A binder to this site on an ATP-cone domain-containing protein from the Patescibacteria group had to meet two kinds of chemistry at once: strands and loops rich in acidic and basic side chains, and an adjacent helical surface with exposed hydrophobic groups. The starting binder was an antibody Fv that spanned both. All structures here were predicted, and each effect on binding was a judgment computed from the modelled interface, never a measurement.

Target sequence: MYKVEKKDGTLEDFDRGKIINGAARAGASPEEAEKIADAIETWLPTAAKDNVVNSMVIRTKGLEVFRSLNPEAAAKFESYKKPEA

Starting Fv: VH: DVQLQESGPSLVKPSQTLSLTCSVTGDSVSKGAWSWIRKFPGNRLEYMGYVNKNDYKRYNPSLKSRISITRDTSKNQYYLDLNSVTTEDTATYYCANFNLEYWGQGTLVTVSA VL: DIVLTQSPATLSVTPGNSVSLSCRASQSISEFLHWYQQKSHESPRLLIKYATELESGIPSRFSGSGSGTDFTLSINSVETEDFGMYFCQQSYVRPLTFGGGTKLEIK

A model of the two together, with the target as the first chain:
């Protein structure tokens, strides 16, 4: 059960659905969106401290995976959204 | 626009509690998160912790249970309490916003018998 | 905890010359490295965020580069107001940590 530390210091539960929806809006296939979410979830235990991870760190990991799968959609995603402070 | 200002005693005796206030203008302590940082003699900076709008607190483990960060939204202030101080707690203390973009001017606190 | 090692500890420069300051992290922190300036009797001032992003209001003679473990702050044509301490700070994982600083002084 992981928490995400947002830019303004608030904590939210980790939600793989937000990752999937964001990738899909940028043009990722359902398979690509699931792969991105899976990669982030697998990586979370190595990045979290006290089950908390920074939202920008998650975003950077997600973009890394997204670029390897679908560079064009990753570029669109990068232009659309940034985590709120 | 956003300004932070530390206040409190400049001299504290060992074993006592160091208590500081940060007064904020141009923003509200009821939103976001608010930090304390200290700078030791010799230019070593240490991030101490923050309190957020939901009163969630996250502290540097090096301070263990000695630290408490609280806020008073009616006064637009937040506070640092550091218990059981020693001479090794002598430092300049800064308040800052969560992302360390805006800092107070700093206040030197000396811990001496 | 992530250790940030800054070098050199002191850097002497004649105004008008260019310098580079190094920050090395004990593990990869991706781009989550920030640079601060602290002049005598002042509080720290954010210069560069996320390794390369110049903070609003900071002169363009400042620039940042690097990713992972090795980061550089560059100052083109040092001005007299640039002398002071420079610190790097990581935001990859808590607790947030700072480097030991580089003192930039007049030669």
């Amino acid at each position: 059960m992981y928490k995400v530390e947002k830019k303004d210091g608030t904590l939210e539960d980790f939600d793989r659905g937000k990752i999937i929806n964001g990738a899909a809006r940028a043009g990722a296939s359902p398979e690509e969106a699931e792969k991105i979410a899976d990669a982030i979830e697998t990586w979370l235990p190595t990045a979290a401290k006290d089950n908390v991870v920074n939202s920008m760190v998650i975003r950077t990991k997600g973009l890394e995976v997204f670029r390897s799968l679908n560079p064009e959609a990753a570029a669109k995603f990068e232009s659309y959204k940034k985590p709120e402070a | 626009d956003v300004q932070l200002q530390e206040s409190g005693p400049s001299l504290v005796k060992p074993s006592q509690t160091l208590s500081l206030t940060c007064s904020v203008t141009g923003d509200s302590v009821s939103k976001g998160a608010w930090s304390w940082i200290r700078k030791f003699p010799g230019n070593r900076l240490e991030y101490m912790g923050y309190v957020n709008k939901n009163d969630y607190k996250r502290y540097n483990p090096s301070l263990k249970s000695r630290i408490s960060i609280t806020r008073d939204t009616s006064k637009n202030q937040y506070y640092l309490d550091l218990n059981s101080v020693t001479t090794e707690d002598t430092a300049t203390y800064y308040c800052a916003n969560f992302n360390l973009e805006y800092w107070g001017q700093g206040t030197l606190v000396t811990v001496s018998a | 905890d992530i250790v940030l090692t800054q070098s050199p500890a002191t850097l002497s420069v004649t105004p008008g010359n260019s310098v580079s300051l190094s920050c090395r992290a004990s593990q990869s922190i991706s781009e989550f490295l920030h640079w601060y300036q602290q002049k005598s009797h002042e509080s720290p001032r954010l210069l560069i965020k996320y390794a390369t992003e110049l903070e609003s209001g900071i002169p363009s003679r400042f620039s940042g580069s690097g990713s992972g473990t090795d980061f550089t702050l560059s100052i083109n044509s040092v001005e007299t107001e640039d002398f002071g301490m420079y610190f790097c700070q990581q935001s990859y994982v808590r607790p947030l940590t700072f480097g030991g600083g580089t003192k930039l002084e007049i030669k």

Residues were numbered sequentially along each chain, with no antibody numbering scheme. In the starting model, the heavy chain lay along target residues E5 to L11, the light chain covered target M56, V57 and T60, and both reached target E5 and K49.

The first mutant changed R to V at heavy-chain position 58, in CDR-H2. The arginine formed a salt bridge with target E5, hydrogen-bonded to the backbone of target K49 and rested against target V52. Predicted affinity was far lower, and the starting design remained the running best. No reliable bound arrangement emerged, so any explanation was tentative, but a short, branched valine may have left too much space unfilled.

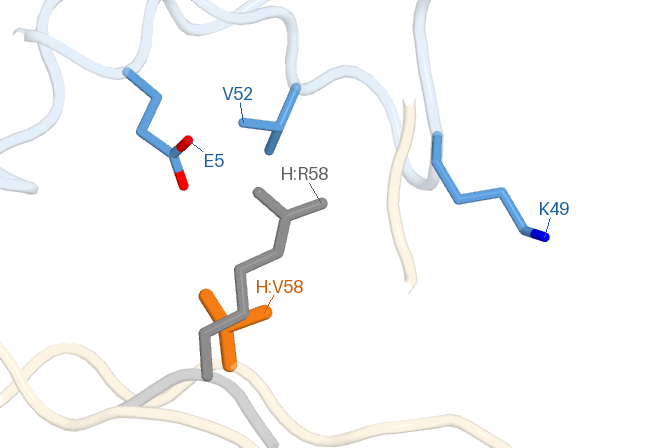
Heavy-chain R58V beside target E5, K49 and V52, with the old side chain gray, the new one orange and target residues blue, as in all close-ups. In every panel, a dashed line is a polar contact in that particular model; the description keeps to bonds found in a majority of the models.

The next mutant paired R to Y at heavy-chain position 58 with R to L at light-chain position 94, in CDR-L3. Like the heavy-chain arginine, light-chain R94 formed a salt bridge with target E5, and its backbone hydrogen-bonded to target K49. The pair was strongly disfavored by the calculation. Again the complex could not be placed with confidence. Removing both positive partners of E5 was a plausible cause, although this mutant could not separate the two mutations.

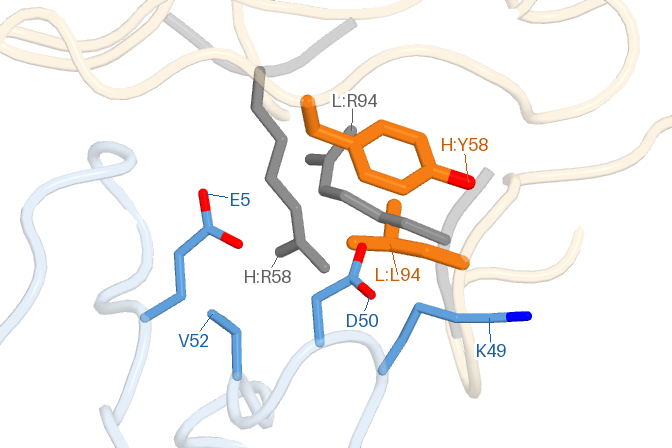
Heavy-chain R58Y and light-chain R94L with target E5, K49, D50 and V52.

K to Q at heavy-chain position 57 altered a CDR-H2 residue that had no consistent contact with the target. The mutant outperformed the starting design in silico and became the running best. The glutamine also stayed clear of the target, while heavy-chain A33 gained packing against target G9. Removing the charge might have subtly adjusted the loop, but direct contacts did not explain the gain.

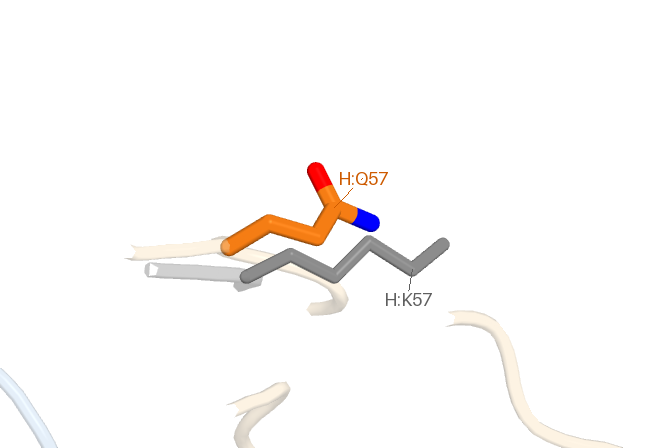
Heavy-chain K57Q, with no target residue near enough to be drawn.

On that background came A to Y at heavy-chain position 33, in CDR-H1. The alanine shared a backbone-to-backbone hydrogen bond with target D8 and lay against target G9. The modelled interaction got much weaker, and the mutation was dropped. No dependable pose was found. Where two backbones approached this closely, there was probably little room for an aromatic ring.

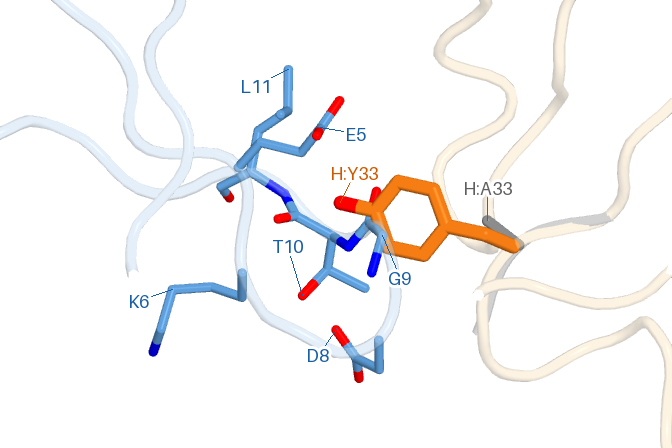
Heavy-chain A33Y laid onto the earlier design's pose, with target E5, K6, D8, G9, T10 and L11.

Y to F at heavy-chain position 50 removed the hydroxyl from a CDR-H2 tyrosine that both hydrogen-bonded to and packed against target E5. Predicted affinity was essentially unchanged, so the running best kept its tyrosine. The phenylalanine settled against target G9. Salt bridges appeared between heavy-chain K53 and target D8 and between light-chain D1 and target K49, while heavy-chain A33 lost its contacts and K53 left target T10. The hydroxyl seemed dispensable, perhaps because these changes balanced out.

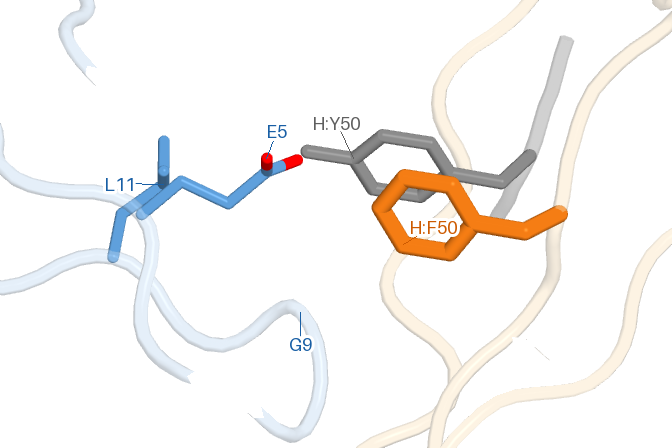
Heavy-chain Y50F with target E5, G9 and L11.

Two mutations then came together opposite the helical surface: E to Q at light-chain position 31 and Y to S at light-chain position 92. E31, in CDR-L1, hydrogen-bonded to target T60, and Y92, in CDR-L3, covered target V57. This mutant underperformed badly in silico and was discarded. Glutamine preserved the bond to T60, but serine only grazed V57. Lost hydrophobic cover was the likelier cause, though neither mutation was tested alone.

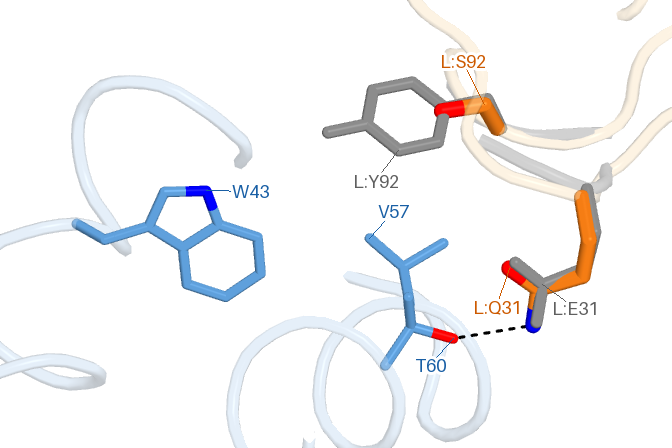
Light-chain E31Q and Y92S with target W43, V57 and T60.

At heavy-chain position 53, K to H replaced a CDR-H2 lysine that lay against target T10. The calculation disfavored it, and lysine stayed. Histidine made only glancing contact with target D8 and T10, and heavy-chain A33 no longer packed against target G9. A long, flexible, positive side chain probably suited this acidic turn better than a shorter, mostly neutral ring.

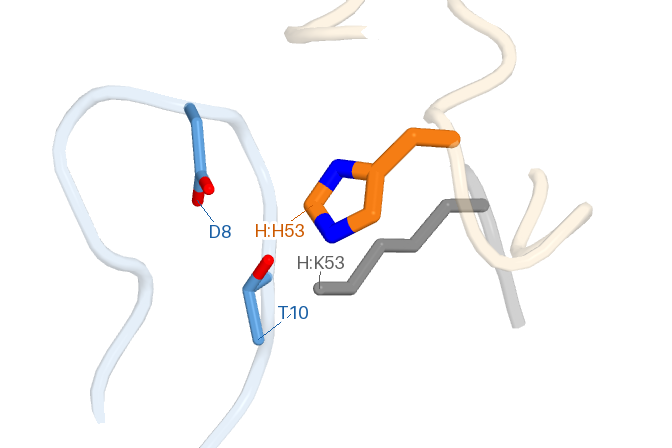
Heavy-chain K53H with target D8 and T10.

Heavy-chain position 50 was varied again, Y to Q, exchanging the ring that packed against and hydrogen-bonded to target E5 for an amide. Predicted affinity fell sharply, leaving the running best as it was. Glutamine still hydrogen-bonded to E5 but no longer packed against it. Heavy-chain R58 and N99 also lost their bonds to the backbone of target K49 and K7, respectively. Set beside the phenylalanine result, this suggested that aromatic bulk mattered more here than the hydrogen bond.

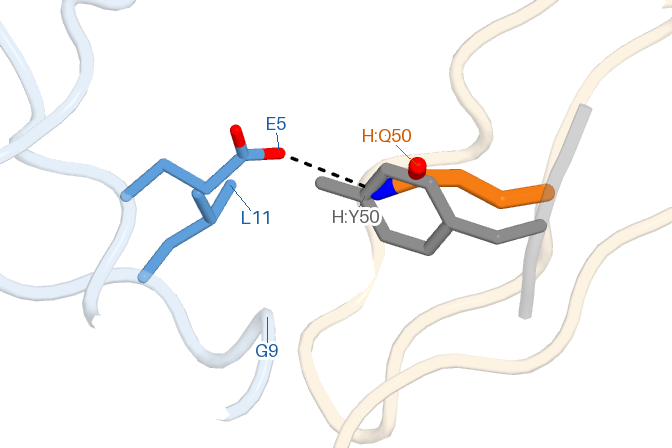
Heavy-chain Y50Q with target E5, G9 and L11.

Another mutant combined E to L at light-chain position 31 with F to Y at light-chain position 32. E31 hydrogen-bonded to target T60, and F32 sat on target M56, V57 and T60. The modelled interaction became far weaker, and neither mutation was kept. Leucine had no lasting target contact. Tyrosine retained the packing and added hydrogen bonds to T60 and the backbone of M56 and V57, and light-chain D1 paired with target K49. These richer contacts did not explain the decline. Burying a hydroxyl or exposing a leucine might each have carried a cost.

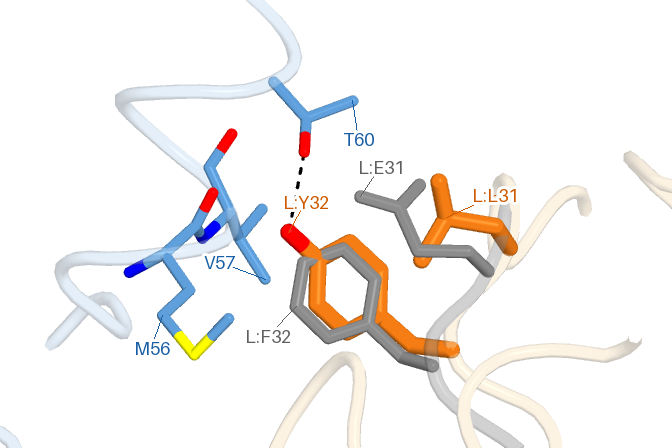
Light-chain F32Y and E31L with target M56, V57 and T60.

R to I at light-chain position 94 was tested on its own, replacing the residue that formed a salt bridge with target E5 and a backbone hydrogen bond to target K49. It underperformed the running best by a wide margin in silico. Isoleucine merely packed against K49, with both polar interactions gone. Since heavy-chain R58 was still present, E5 appeared to need its light-chain partner in particular.

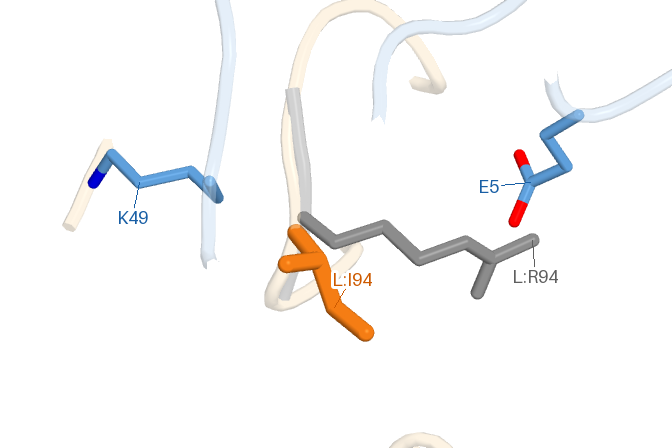
Light-chain R94I with target E5 and K49.

N to K at heavy-chain position 54 was then combined with R to Y at heavy-chain position 58. N54 had no regular target contact, whereas R58 engaged target E5, K49 and V52. Predicted affinity was higher, and both mutations joined K57Q in the running best. Neither new side chain held a persistent contact. Light-chain D1 gained a salt bridge with target K49, and light-chain R94 packed against target V52 while giving up its backbone bond to K49. Neither mutation could be credited alone, but the salt bridge from position 58 was evidently not essential in this setting. Tyrosine may have supplied bulk that valine lacked, and the earlier R58Y pair had more likely suffered from losing light-chain R94.

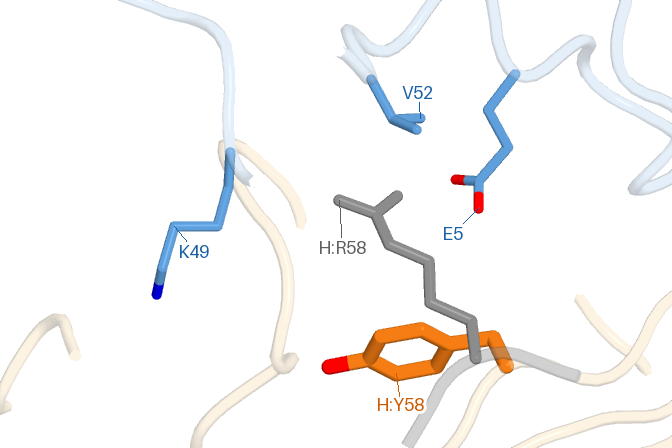
Heavy-chain R58Y with target E5, K49 and V52.

In CDR-L1, S to P at light-chain position 30 accompanied E to D at light-chain position 31. S30 just brushed target T60, to which E31 was hydrogen-bonded. The modelled interaction got weaker, so the pair was set aside. Both new residues only skimmed T60, and light-chain R94 picked up packing against target K49. Proline may have constrained the loop, or aspartate may have held its negative charge in a poorer place, but the two effects could not be separated.

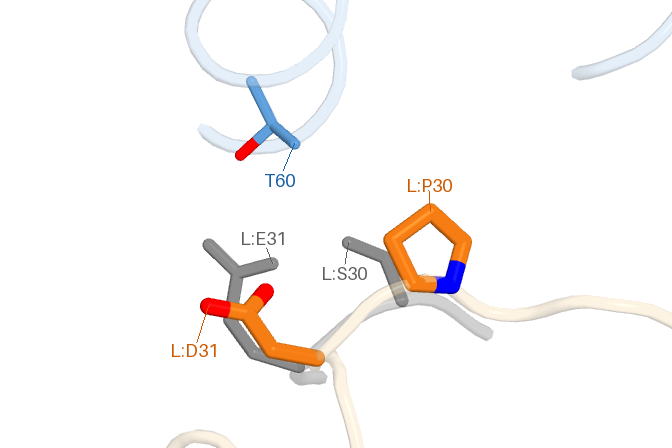
Light-chain E31D and S30P with target T60.

E to K at light-chain position 31 reversed the charge of the residue hydrogen-bonded to target T60. The calculation favored this mutant, which became the running best. Lysine made only faint contact with T60, so the hydrogen bond was apparently unnecessary. No new contact accounted for the improvement, although longer-range electrostatics might have contributed.

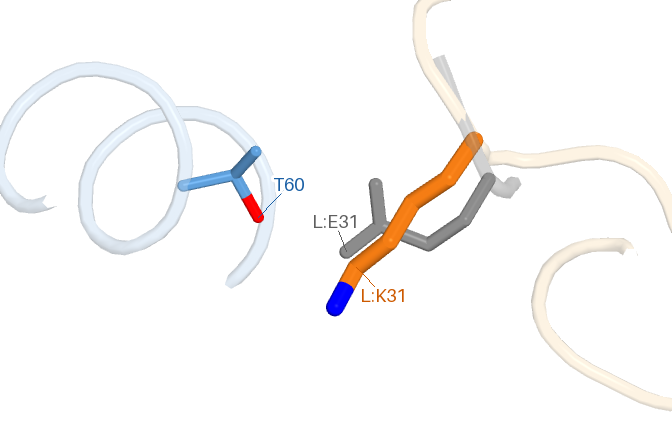
Light-chain E31K with target T60.

A to H at heavy-chain position 33 returned to the alanine whose backbone bonded to that of target D8. Predicted affinity was much lower, and alanine was retained. Histidine hydrogen-bonded to the backbone of target K7, D8 and G9 and packed against D8 and G9. However, heavy-chain F98 lost its packing on those two residues, and heavy-chain Y50 lost a bond to the G9 backbone. As suspected for tyrosine, a ring here probably crowded the target loop and displaced better contacts.

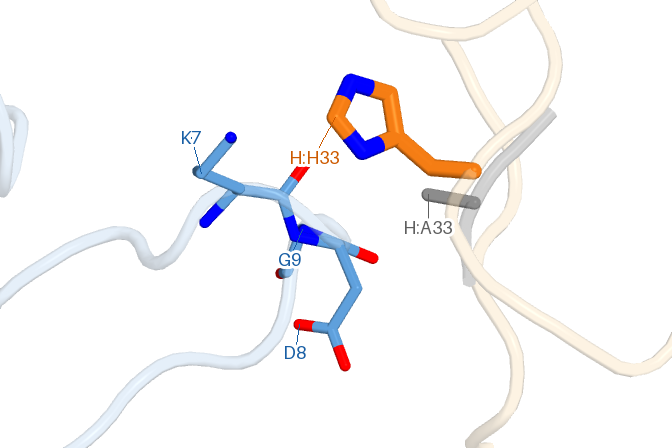
Heavy-chain A33H with target K7, D8 and G9.

Y to R at light-chain position 50 was paired with R to M at light-chain position 94. Light-chain Y50, in CDR-L2, made marginal contact with target M56, while R94 formed its salt bridge with target E5 and lay against target V52. The mutant was heavily disfavored by the calculation and was not kept. It gave no trustworthy bound structure. Losing R94 again was a plausible cause, though a charge placed near M56 could also have contributed.

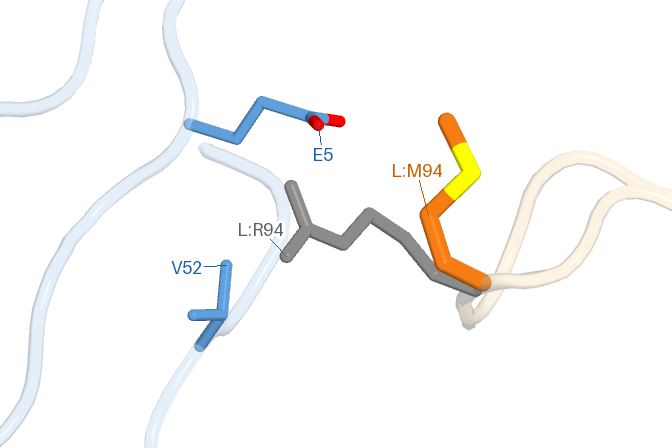
Light-chain R94M laid onto the earlier design's pose, with target E5 and V52.

The best design overall carried heavy-chain N54K, K57Q and R58Y with light-chain E31K. It far outperformed the starting design in silico and had a confidently predicted interface, even though none of its new side chains made a firm target contact.

Final Fv: VH: DVQLQESGPSLVKPSQTLSLTCSVTGDSVSKGAWSWIRKFPGNRLEYMGYVNKKDYQYYNPSLKSRISITRDTSKNQYYLDLNSVTTEDTATYYCANFNLEYWGQGTLVTVSA VL: DIVLTQSPATLSVTPGNSVSLSCRASQSISKFLHWYQQKSHESPRLLIKYATELESGIPSRFSGSGSGTDFTLSINSVETEDFGMYFCQQSYVRPLTFGGGTKLEIK

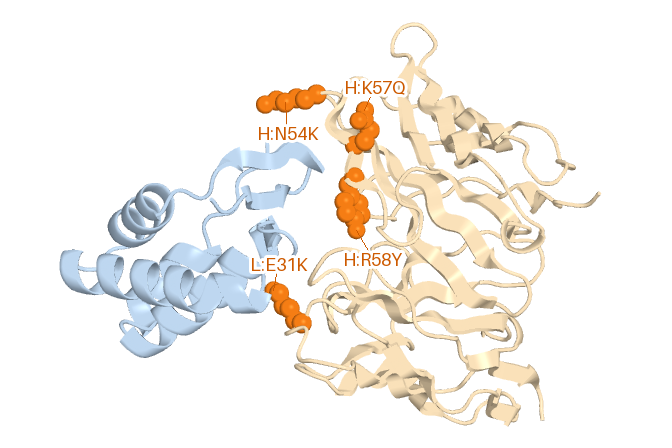
The whole final complex, with the target pale blue, the binder pale orange and the side chains that differ from the start as orange spheres.

Around target E5 to L11, the predictions favored arginine at light-chain 94 to pair with E5, an aromatic ring at heavy-chain 50, a small residue at heavy-chain 33, and lysine at heavy-chain 53 beside D8 and T10. Heavy-chain N52, Y56 and F98 completed this patch in the model but were never varied. Over target M56, V57 and T60, the favored designs kept the aromatic light-chain F32 and Y92, although each was changed only as part of a pair, and lysine was preferred to glutamate at light-chain 31. The predictions argued against rings at heavy-chain 33, valine at heavy-chain 58, hydrophobic replacements for light-chain R94, and trading close aromatic packing for hydrogen bonds.